Engineer: We have a nanobody and its target, a bacterial heme-binding protein.

Target: MLGNAKYITLEAAQMMAAAGEAEARKNNWNVAIAILDGGANLILFQKMDDTQLGSIDVAIGKARTAVNFKRPTKAIEELIAGGRAGFLALEGVTPLQGGLPVIVDGKAIGAVGVSGVLSAQDEQVAQAAINALG

Starting nanobody: QVQLVESGGGLVQAGGSLRLSCAASGFTPGITFAHWYRQAPGKEREWVAAIIIDDGRPHYADSVKGRFTISRDNAKNTVYLQMNSLKPEDTAVYYCNVLKMLSPTRFRQYWGQGTQVTVSA

Computed backbone of the complex, before any changes:
Amino acid sequence: MLGNAKYITLEAAQMMAAAGEAEARKNNWNVAIAILDGGANLILFQKMDDTQLGSIDVAIGKARTAVNFKRPTKAIEELIAGGRAGFLALEGVTPLQGGLPVIVDGKAIGAVGVSGVLSAQDEQVAQAAINALG
Amino acid sequence: QVQLVESGGGLVQAGGSLRLSCAASGFTPGITFAHWYRQAPGKEREWVAAIIIDDGRPHYADSVKGRFTISRDNAKNTVYLQMNSLKPEDTAVYYCNVLKMLSPTRFRQYWGQGTQVTVSA
């Protein structure tokens, strides 16, 4: 039997990115925001001016990790911090807080990854983006 | 590359305190996690504490929680372990370990040479 799942449209991704950007601007933060679909493919990426270039790939990596593991990247970060460095042997893991999965009806249908400021601030922006689906 | 030097070990009576330092030198940008491990004679090396360099969030093994405090001074590239209420079972060589991000998905570990901590009864 085939299943059904919602997907993140481009319009939804644009609303999410705008909300994340607004949260960042409210706090005078410059960030990169990546929004991925349920297959971990990029839907939308935007980089605010003056965001450090290293944040581009980190934001994408955080989103990929969040959707692939169906959990906040903070949880993966905490495994590494707790001495579980062997988790880094897994391909494609970015174990840094700031990535959040988009969960609808118990399914990870995509993710948001943010990089550019402190890791908790990155996650705050990602949460604001997800809240736009509201 | 990155070189780590631990210091601050020594001999102390039970109930005493020591502060360990781990100074990083070389090309240090990208260090994201720092850990302390310890190894007692005849035992496996065990994880003790960690700090996330970005925001200073600490993590501790249950055996040291409440007695040890990890901290960092990013300007000095130095991580500290304050060890209070020391017990004879804390006797070990203490090793500093850092994880440096080379790319979003590639990390490299670096280890210090260790510093001896001896807690007498």

How does it sit?

Analyst: Every structure and binding outcome here is a computed prediction, not a measurement. Numbering is sequential along each chain rather than by an antibody scheme.

The nanobody's Phe33, His35, Trp47, Ala50, Ile52 and His59 gather around the target helix bearing Glu77, Ile80 and Ala81. In CDR2, Arg57 forms a salt bridge with target Glu77 and a hydrogen bond with Gln97, while Asp54 hydrogen-bonds to target Ser119. CDR3 covers target Leu88 and the loop from Gly92 to Leu96, reaching Asp57 and Val58. This is the initial working design, against which variants are compared until one replaces it.

Engineer: What happens with p.Phe33Lys in CDR1 and p.Leu99Val in CDR3?

Analyst: A large predicted loss. Phe33 lies against target Glu77, Ile80, Ala81 and Leu96. Lysine keeps Glu77 and hydrogen-bonds to the Pro95 backbone, but leaves the hydrophobic residues. Val99 still meets target Leu88, so stripping that nonpolar cover is the likelier cause, though the edits are not separated.

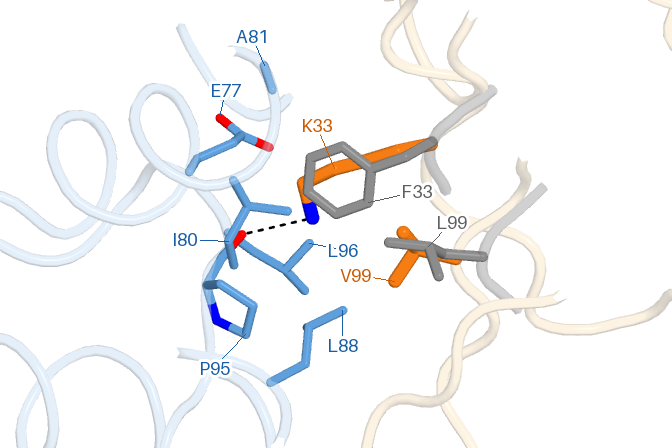
Edits p.Phe33Lys and p.Leu99Val near target Glu77, Ile80, Ala81 and Leu88, with old side chains gray, new ones orange and target residues blue. Here and below, any dashes link polar atoms that lie close in one sampled model; the text goes by what most predictions agree on, which may be fewer bonds.

Engineer: And p.Asp54Ser in CDR2 with p.Leu99Ile?

Analyst: Predicted binding is about unchanged, so the working design stays. Serine gives up aspartate's hydrogen bonds to target Ser119 and its contact with Leu118, while Ile99 preserves the Leu88 contact. Those hydrogen bonds may be dispensable here, or small packing gains elsewhere may compensate.

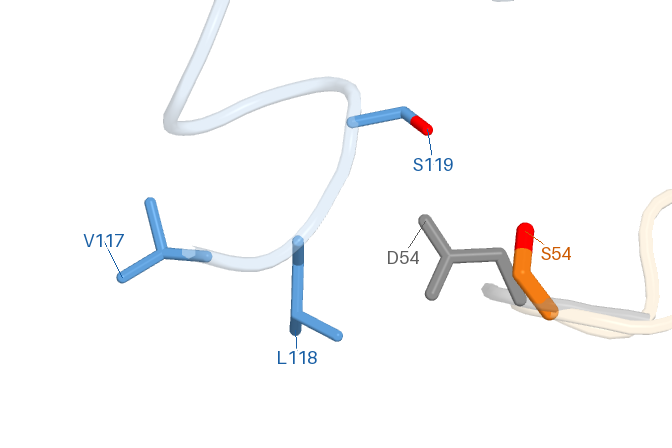
Edit p.Asp54Ser beside target Leu118 and Ser119.

Engineer: What about p.Phe33Glu with p.Arg57Phe in CDR2?

Analyst: The pair is predicted to destabilize the complex. Glu33 brings a negative charge close to target Glu77 and retains packing only with Ala81. Phe57 makes no lasting contact, forfeiting arginine's links to target Glu77 and Gln97. Both edits plausibly make the binder a poorer match for that acidic spot.

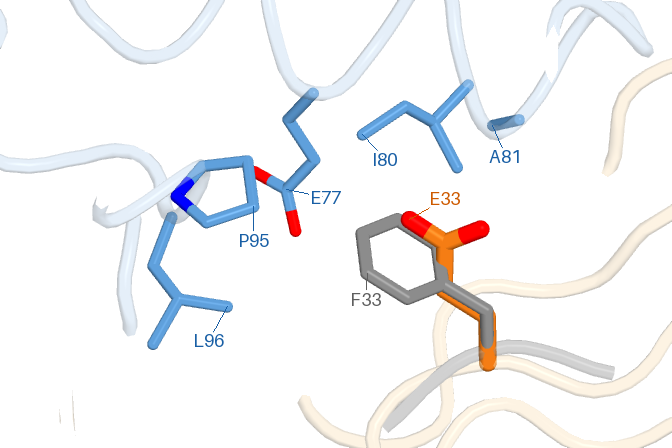
Edit p.Phe33Glu with target Glu77, Ile80, Ala81 and Leu96.

Engineer: How does p.Arg57Gly fare with p.Thr105Leu in CDR3?

Analyst: This variant is a large predicted loss. Glycine cannot supply arginine's salt bridge or side-chain hydrogen bond. Leu105 gains a backbone hydrogen bond to target Gly92 but drops threonine's contact with Val93. CDR2 also appears to shift, with binder Asp55 replacing Asp54 at target Leu118 and Ser119. Either edit could be responsible.

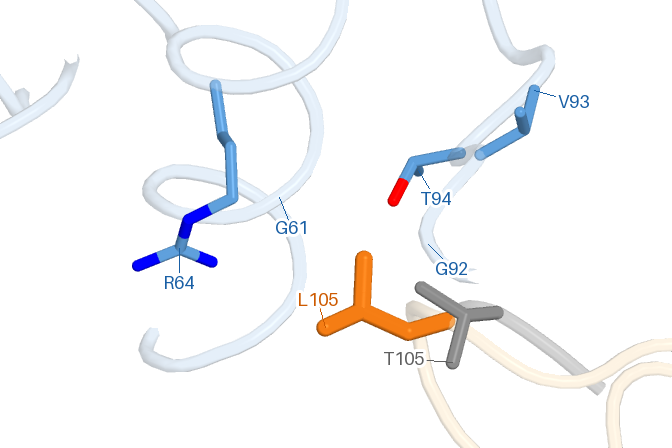
Edit p.Thr105Leu beside target Gly92, Val93 and Thr94.

Engineer: Take p.Arg57Ile with p.Pro104Gly, in CDR3.

Analyst: They are predicted to destabilize the complex greatly. Ile57 holds no target residue, leaving Glu77 without its positive partner. Gly104 keeps the backbone hydrogen bond to target Thr94 but loses proline's packing against Asp57 and Val58. Glycine may also loosen the loop.

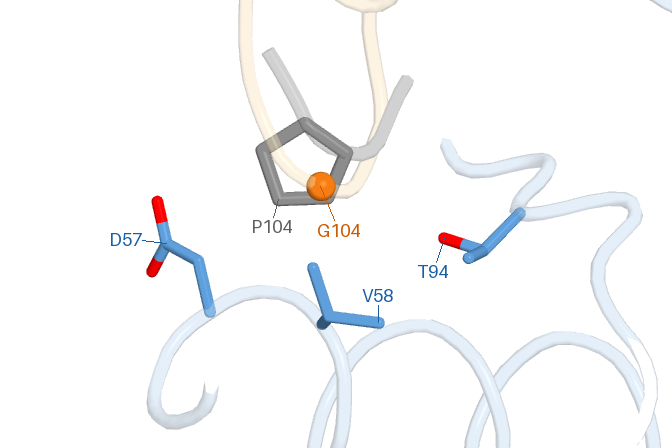
Edit p.Pro104Gly with target Asp57, Val58 and Thr94.

Engineer: What do p.Phe33Leu and p.Asp55Glu, in CDR2, do?

Analyst: There is no clear predicted gain or loss, and neither is kept. Leu33 still covers target Ile80 and Ala81, though not Glu77 or Leu96. Where Asp55 only grazes target Gln97, the longer Glu55 reaches Ala120 and hydrogen-bonds to its backbone. Binder Arg57's salt bridge disappears too, so losing that alone need not be costly, or the new contacts offset it.

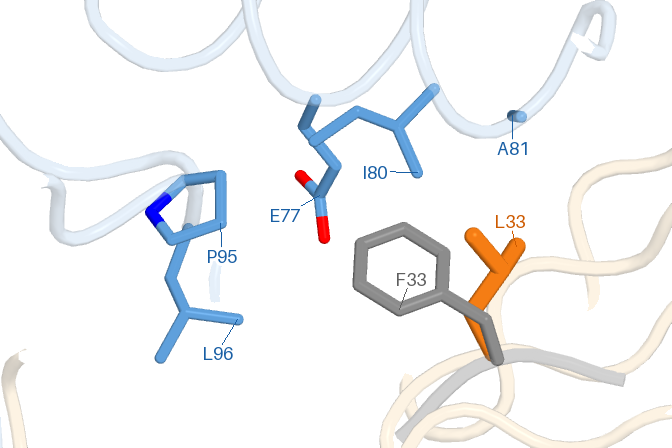
Edit p.Phe33Leu near target Glu77, Ile80, Ala81 and Leu96.

Engineer: And p.His35Leu in CDR1 with p.Asp54Glu?

Analyst: A predicted gain, and this variant becomes the working design. Leu35 loses histidine's hydrogen bond to the target's Ile80 backbone and only brushes Ile80, Ala81 and Gly83. Glu54 repeats aspartate's contacts with target Leu118 and Ser119. The contacts do not explain the improvement, and neither edit can claim it alone.

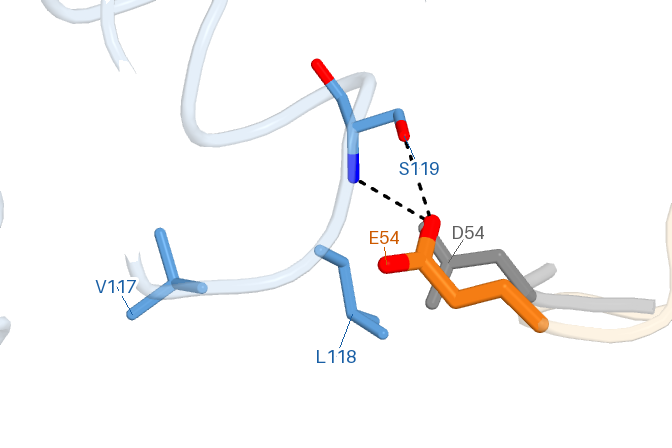
Edit p.Asp54Glu beside target Leu118 and Ser119.

Engineer: What comes of p.Ile52Arg in CDR2 with p.Pro104Ala?

Analyst: They are predicted to stabilize the complex, and both join the working design. Ile52 merely rests against target Glu77, whereas Arg52 forms a salt bridge with it and hydrogen-bonds to Gln97. Binder Arg57 yields those partners and pairs with target Glu78. Ala104, unlike glycine, retains proline's contacts with target Asp57 and Val58. I infer that position 52 presents the positive charge better, although the edits arrive together.

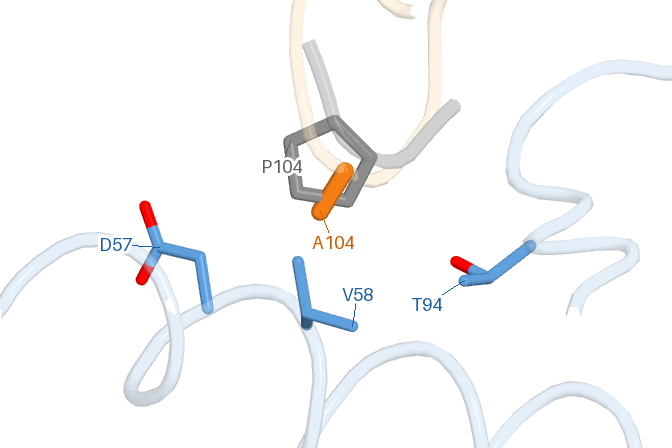
Edit p.Pro104Ala with target Asp57, Val58 and Thr94.

Engineer: How about p.Phe33Trp with p.Arg57Val?

Analyst: The result is a predicted gain, so both are carried forward. Trp33 keeps phenylalanine's packing against target Glu77 and Ala81 and adds a hydrogen bond to Glu77, which its ring NH can donate. Val57 has no persistent contact, losing the Glu78 salt bridge but also ending arginine's closeness to the positive target Lys74. Arg57 is probably expendable now that Arg52 serves Glu77 and Gln97.

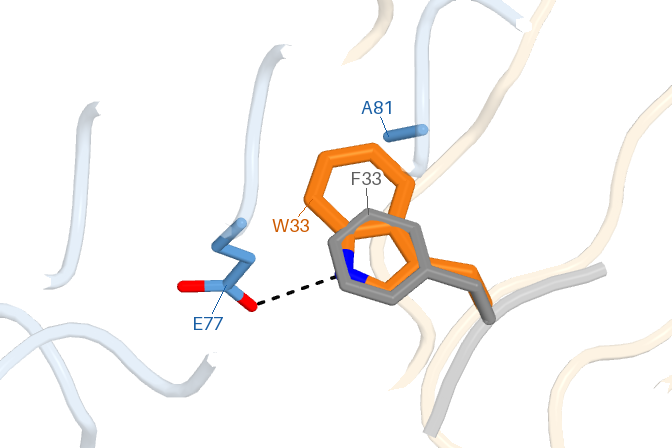
Edit p.Phe33Trp against target Glu77 and Ala81.

Engineer: Consider p.Trp33His with p.Phe107Trp in CDR3.

Analyst: Predicted stability stays about level, and the working design stands. His33 keeps the hydrogen bond and packing with target Glu77 but no longer reaches Ala81. Trp107 covers target Leu88, Pro95 and Leu96 just as phenylalanine does. Each new ring seems to preserve the main job of the old one.

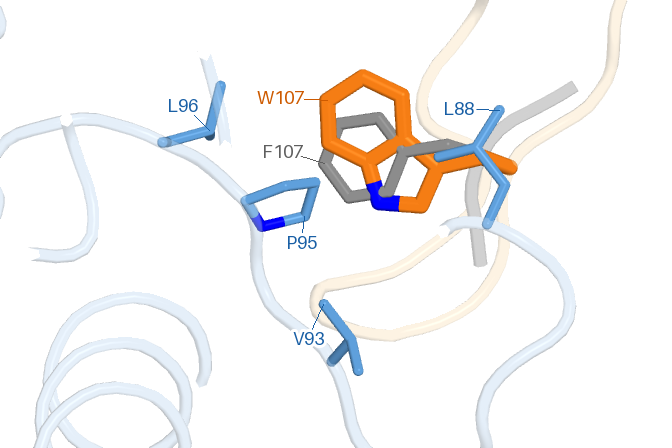
Edit p.Phe107Trp with target Leu88, Pro95 and Leu96.

Engineer: What about p.Thr32Ile in CDR1 and p.Ala50Met in CDR2?

Analyst: Together they give a large predicted loss. Position 32 only skims target Leu96 either way. Met50 meets target Ala81 as alanine does, but binder Trp33 loses both Ala81 and its hydrogen bond to Glu77, and framework Tyr37 leaves target Gly83. Methionine may be too bulky for this close fit against the helix.

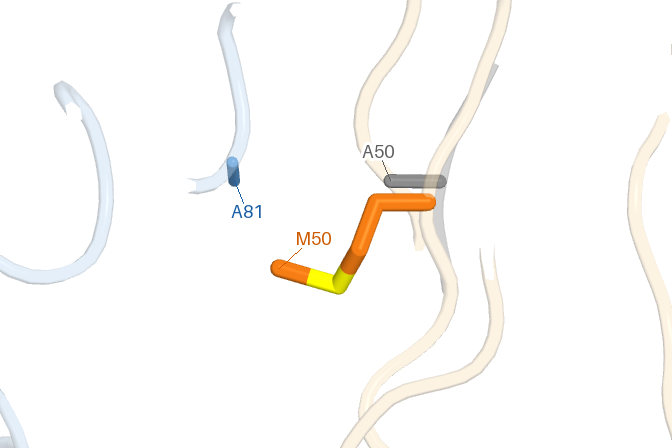
Edit p.Ala50Met facing target Ala81.

Engineer: And p.Arg52Ile with p.Pro58Thr, both in CDR2?

Analyst: This variant is predicted to destabilize the complex severely. Ile52 touches target Glu77 without the salt bridge or the Gln97 hydrogen bond, and with valine at 57 no arginine takes over. Trp33's hydrogen bond goes too, and binder Asp55 displaces Glu54 at target Leu118. Neither residue at 58 engages the target, though removing proline could alter the loop.

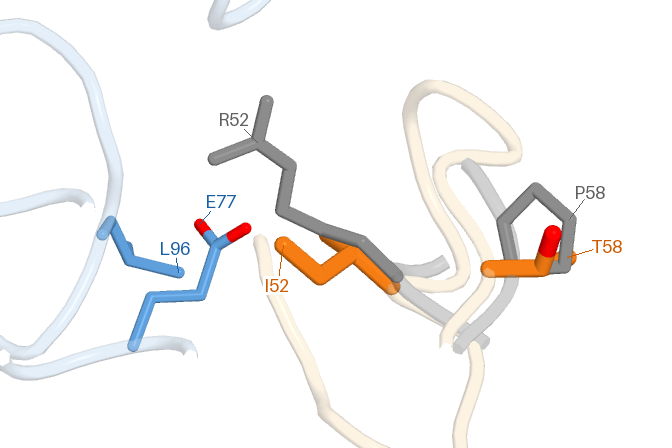
Edits p.Arg52Ile and p.Pro58Thr near target Glu77 and Leu96, with the old binder superimposed on the new pose.

Engineer: What is the outcome of p.Glu54Leu with p.Thr105Met?

Analyst: A large predicted loss. Leu54 keeps target Leu118 but cannot hydrogen-bond to Ser119 as glutamate does. Met105 adds contacts with target Gly61 and Arg64 and a backbone hydrogen bond to Gly92, while binder Tyr37, His59 and Gln109 lose their contacts. Since serine at 54 is tolerated earlier, missing hydrogen bonds seem an incomplete explanation. Extra bulk at 105 may shift the binder.

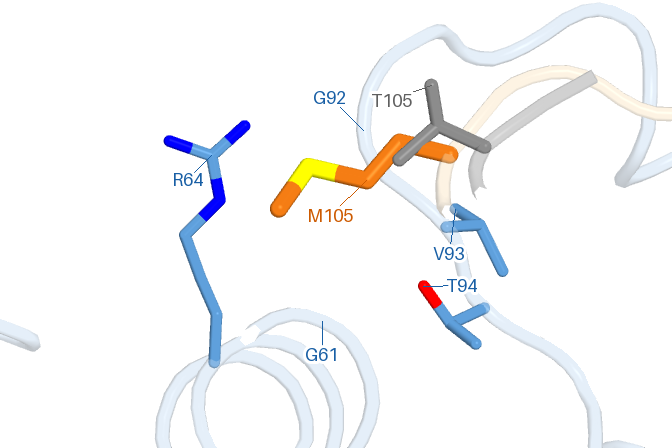
Edit p.Thr105Met among target Gly61, Arg64 and Gly92.

Engineer: How do p.Leu35Asp and p.Phe107Lys compare?

Analyst: They amount to a predicted loss. Leu35 now rests against target Ala81, which Asp35 hardly reaches. Lys107 keeps target Leu88 and Pro95 and hydrogen-bonds to the Val93 backbone, but loses Leu96. Both put charge beside largely nonpolar surface, where shedding water is probably costly.

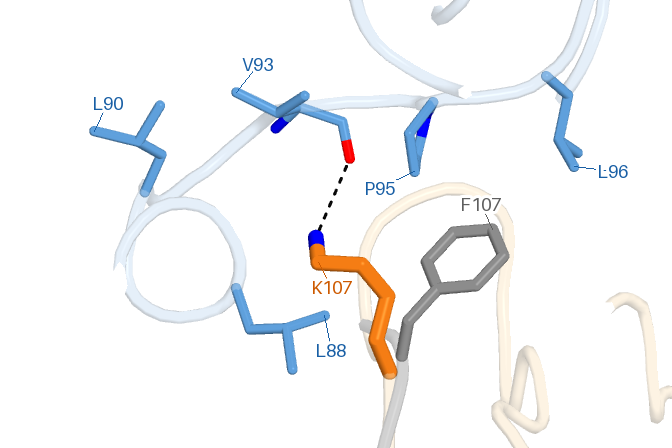
Edit p.Phe107Lys with target Leu88, Val93, Pro95 and Leu96.

Engineer: Suppose p.Trp33Ile accompanies p.Arg52Ile.

Analyst: That is predicted to destabilize the complex substantially. Ile33 lies against target Ile80 and Ala81 but leaves Glu77, while Ile52 offers Glu77 only nonpolar contact and lets go of Gln97. The likely problem is an acidic side chain hemmed in without its hydrogen-bond donors or countercharge.

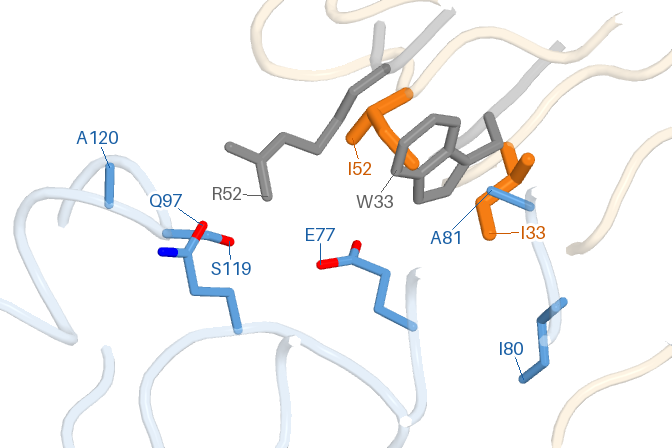
Edits p.Trp33Ile and p.Arg52Ile around target Glu77, Ile80, Ala81 and Gln97.

Engineer: And p.Leu99Lys with p.Phe107Trp?

Analyst: The predicted loss is large. Trp107 again preserves phenylalanine's contacts. Lys99 keeps target Leu88 and reaches Ile80, placing a charge among hydrophobic residues with no salt bridge. Because Trp107 is tolerated in an earlier variant, lysine is the stronger suspect.

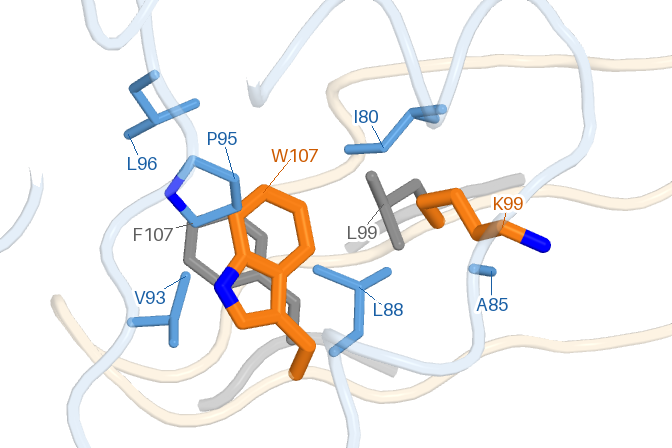
Edits p.Leu99Lys and p.Phe107Trp near target Ile80, Leu88, Pro95 and Leu96.

Engineer: What of p.Arg52Leu with p.Phe107Tyr?

Analyst: The complex is predicted to be strongly destabilized. Leu52 makes only glancing contact with target Glu77, Leu96 and Ser119, replacing arginine's salt bridge and hydrogen bond, and Trp33's bond to Glu77 also breaks. Tyr107 retains target Leu88 and Pro95 but not Leu96. Tyrosine may contribute, but the result resembles the other variants that remove Arg52.

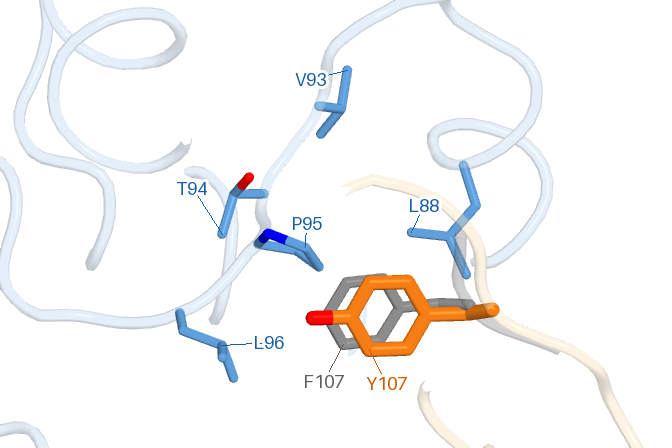
Edit p.Phe107Tyr beside target Leu88, Pro95 and Leu96.

Engineer: How about p.Arg52Ile with p.Gln109Glu in CDR3?

Analyst: This is a large predicted loss. Ile52 again leaves target Glu77 and Gln97 without arginine's polar bonds, and Trp33 loses its hydrogen bond. Glu109 gives up glutamine's contact with target Leu88. Removing Arg52 brings a large predicted loss whichever edit accompanies it, suggesting that it anchors this interface.

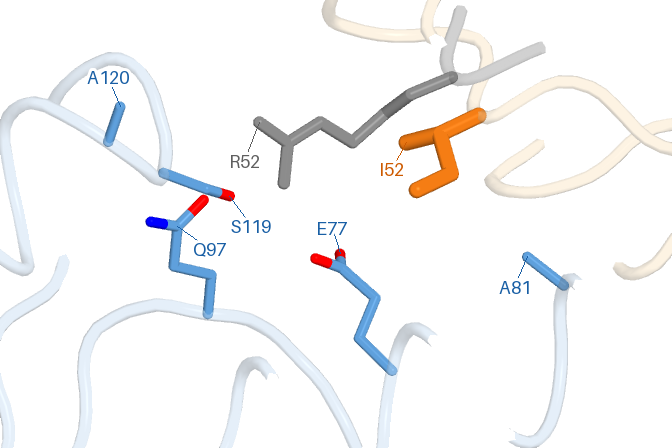
Edit p.Arg52Ile near target Glu77 and Gln97.

Engineer: Which design is best overall?

Analyst: The working design carrying p.Phe33Trp, p.His35Leu, p.Ile52Arg, p.Asp54Glu, p.Arg57Val and p.Pro104Ala. It represents a large predicted gain over the start, and its interface is modelled with confidence.

Final nanobody: QVQLVESGGGLVQAGGSLRLSCAASGFTPGITWALWYRQAPGKEREWVAAIRIEDGVPHYADSVKGRFTISRDNAKNTVYLQMNSLKPEDTAVYYCNVLKMLSATRFRQYWGQGTQVTVSA

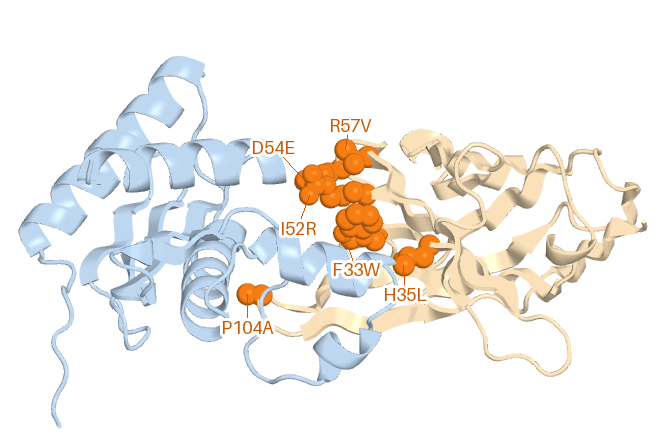
The whole final complex, with the target pale blue, the binder pale orange and side chains that differ from the start as orange spheres.

Engineer: So what does this target want from a binder?

Analyst: Above all, the predictions favor polar partners for target Glu77 and Gln97: arginine at binder position 52, supported by a hydrogen-bonding ring at 33, tryptophan or perhaps histidine. Position 57 then needs no charge.

Around target Ala81 and Gly83, they favor a snug fit from Leu35, Tyr37, Trp47 and a small Ala50. The target's Leu88, Pro95 and Leu96 suit hydrophobic cover, with leucine or isoleucine at binder 99 and phenylalanine or tryptophan at 107. Alanine or proline at 104 maintains contact with target Asp57 and Val58, and a polar residue at 54 suits the site by target Ser119.

They disfavor aliphatic replacements for Arg52, charges at 33, 35, 99 or 107, bulk at 50 or 105, and glycine at 104. Since every variant pairs edits, these preferences are inferences, best supported at position 52.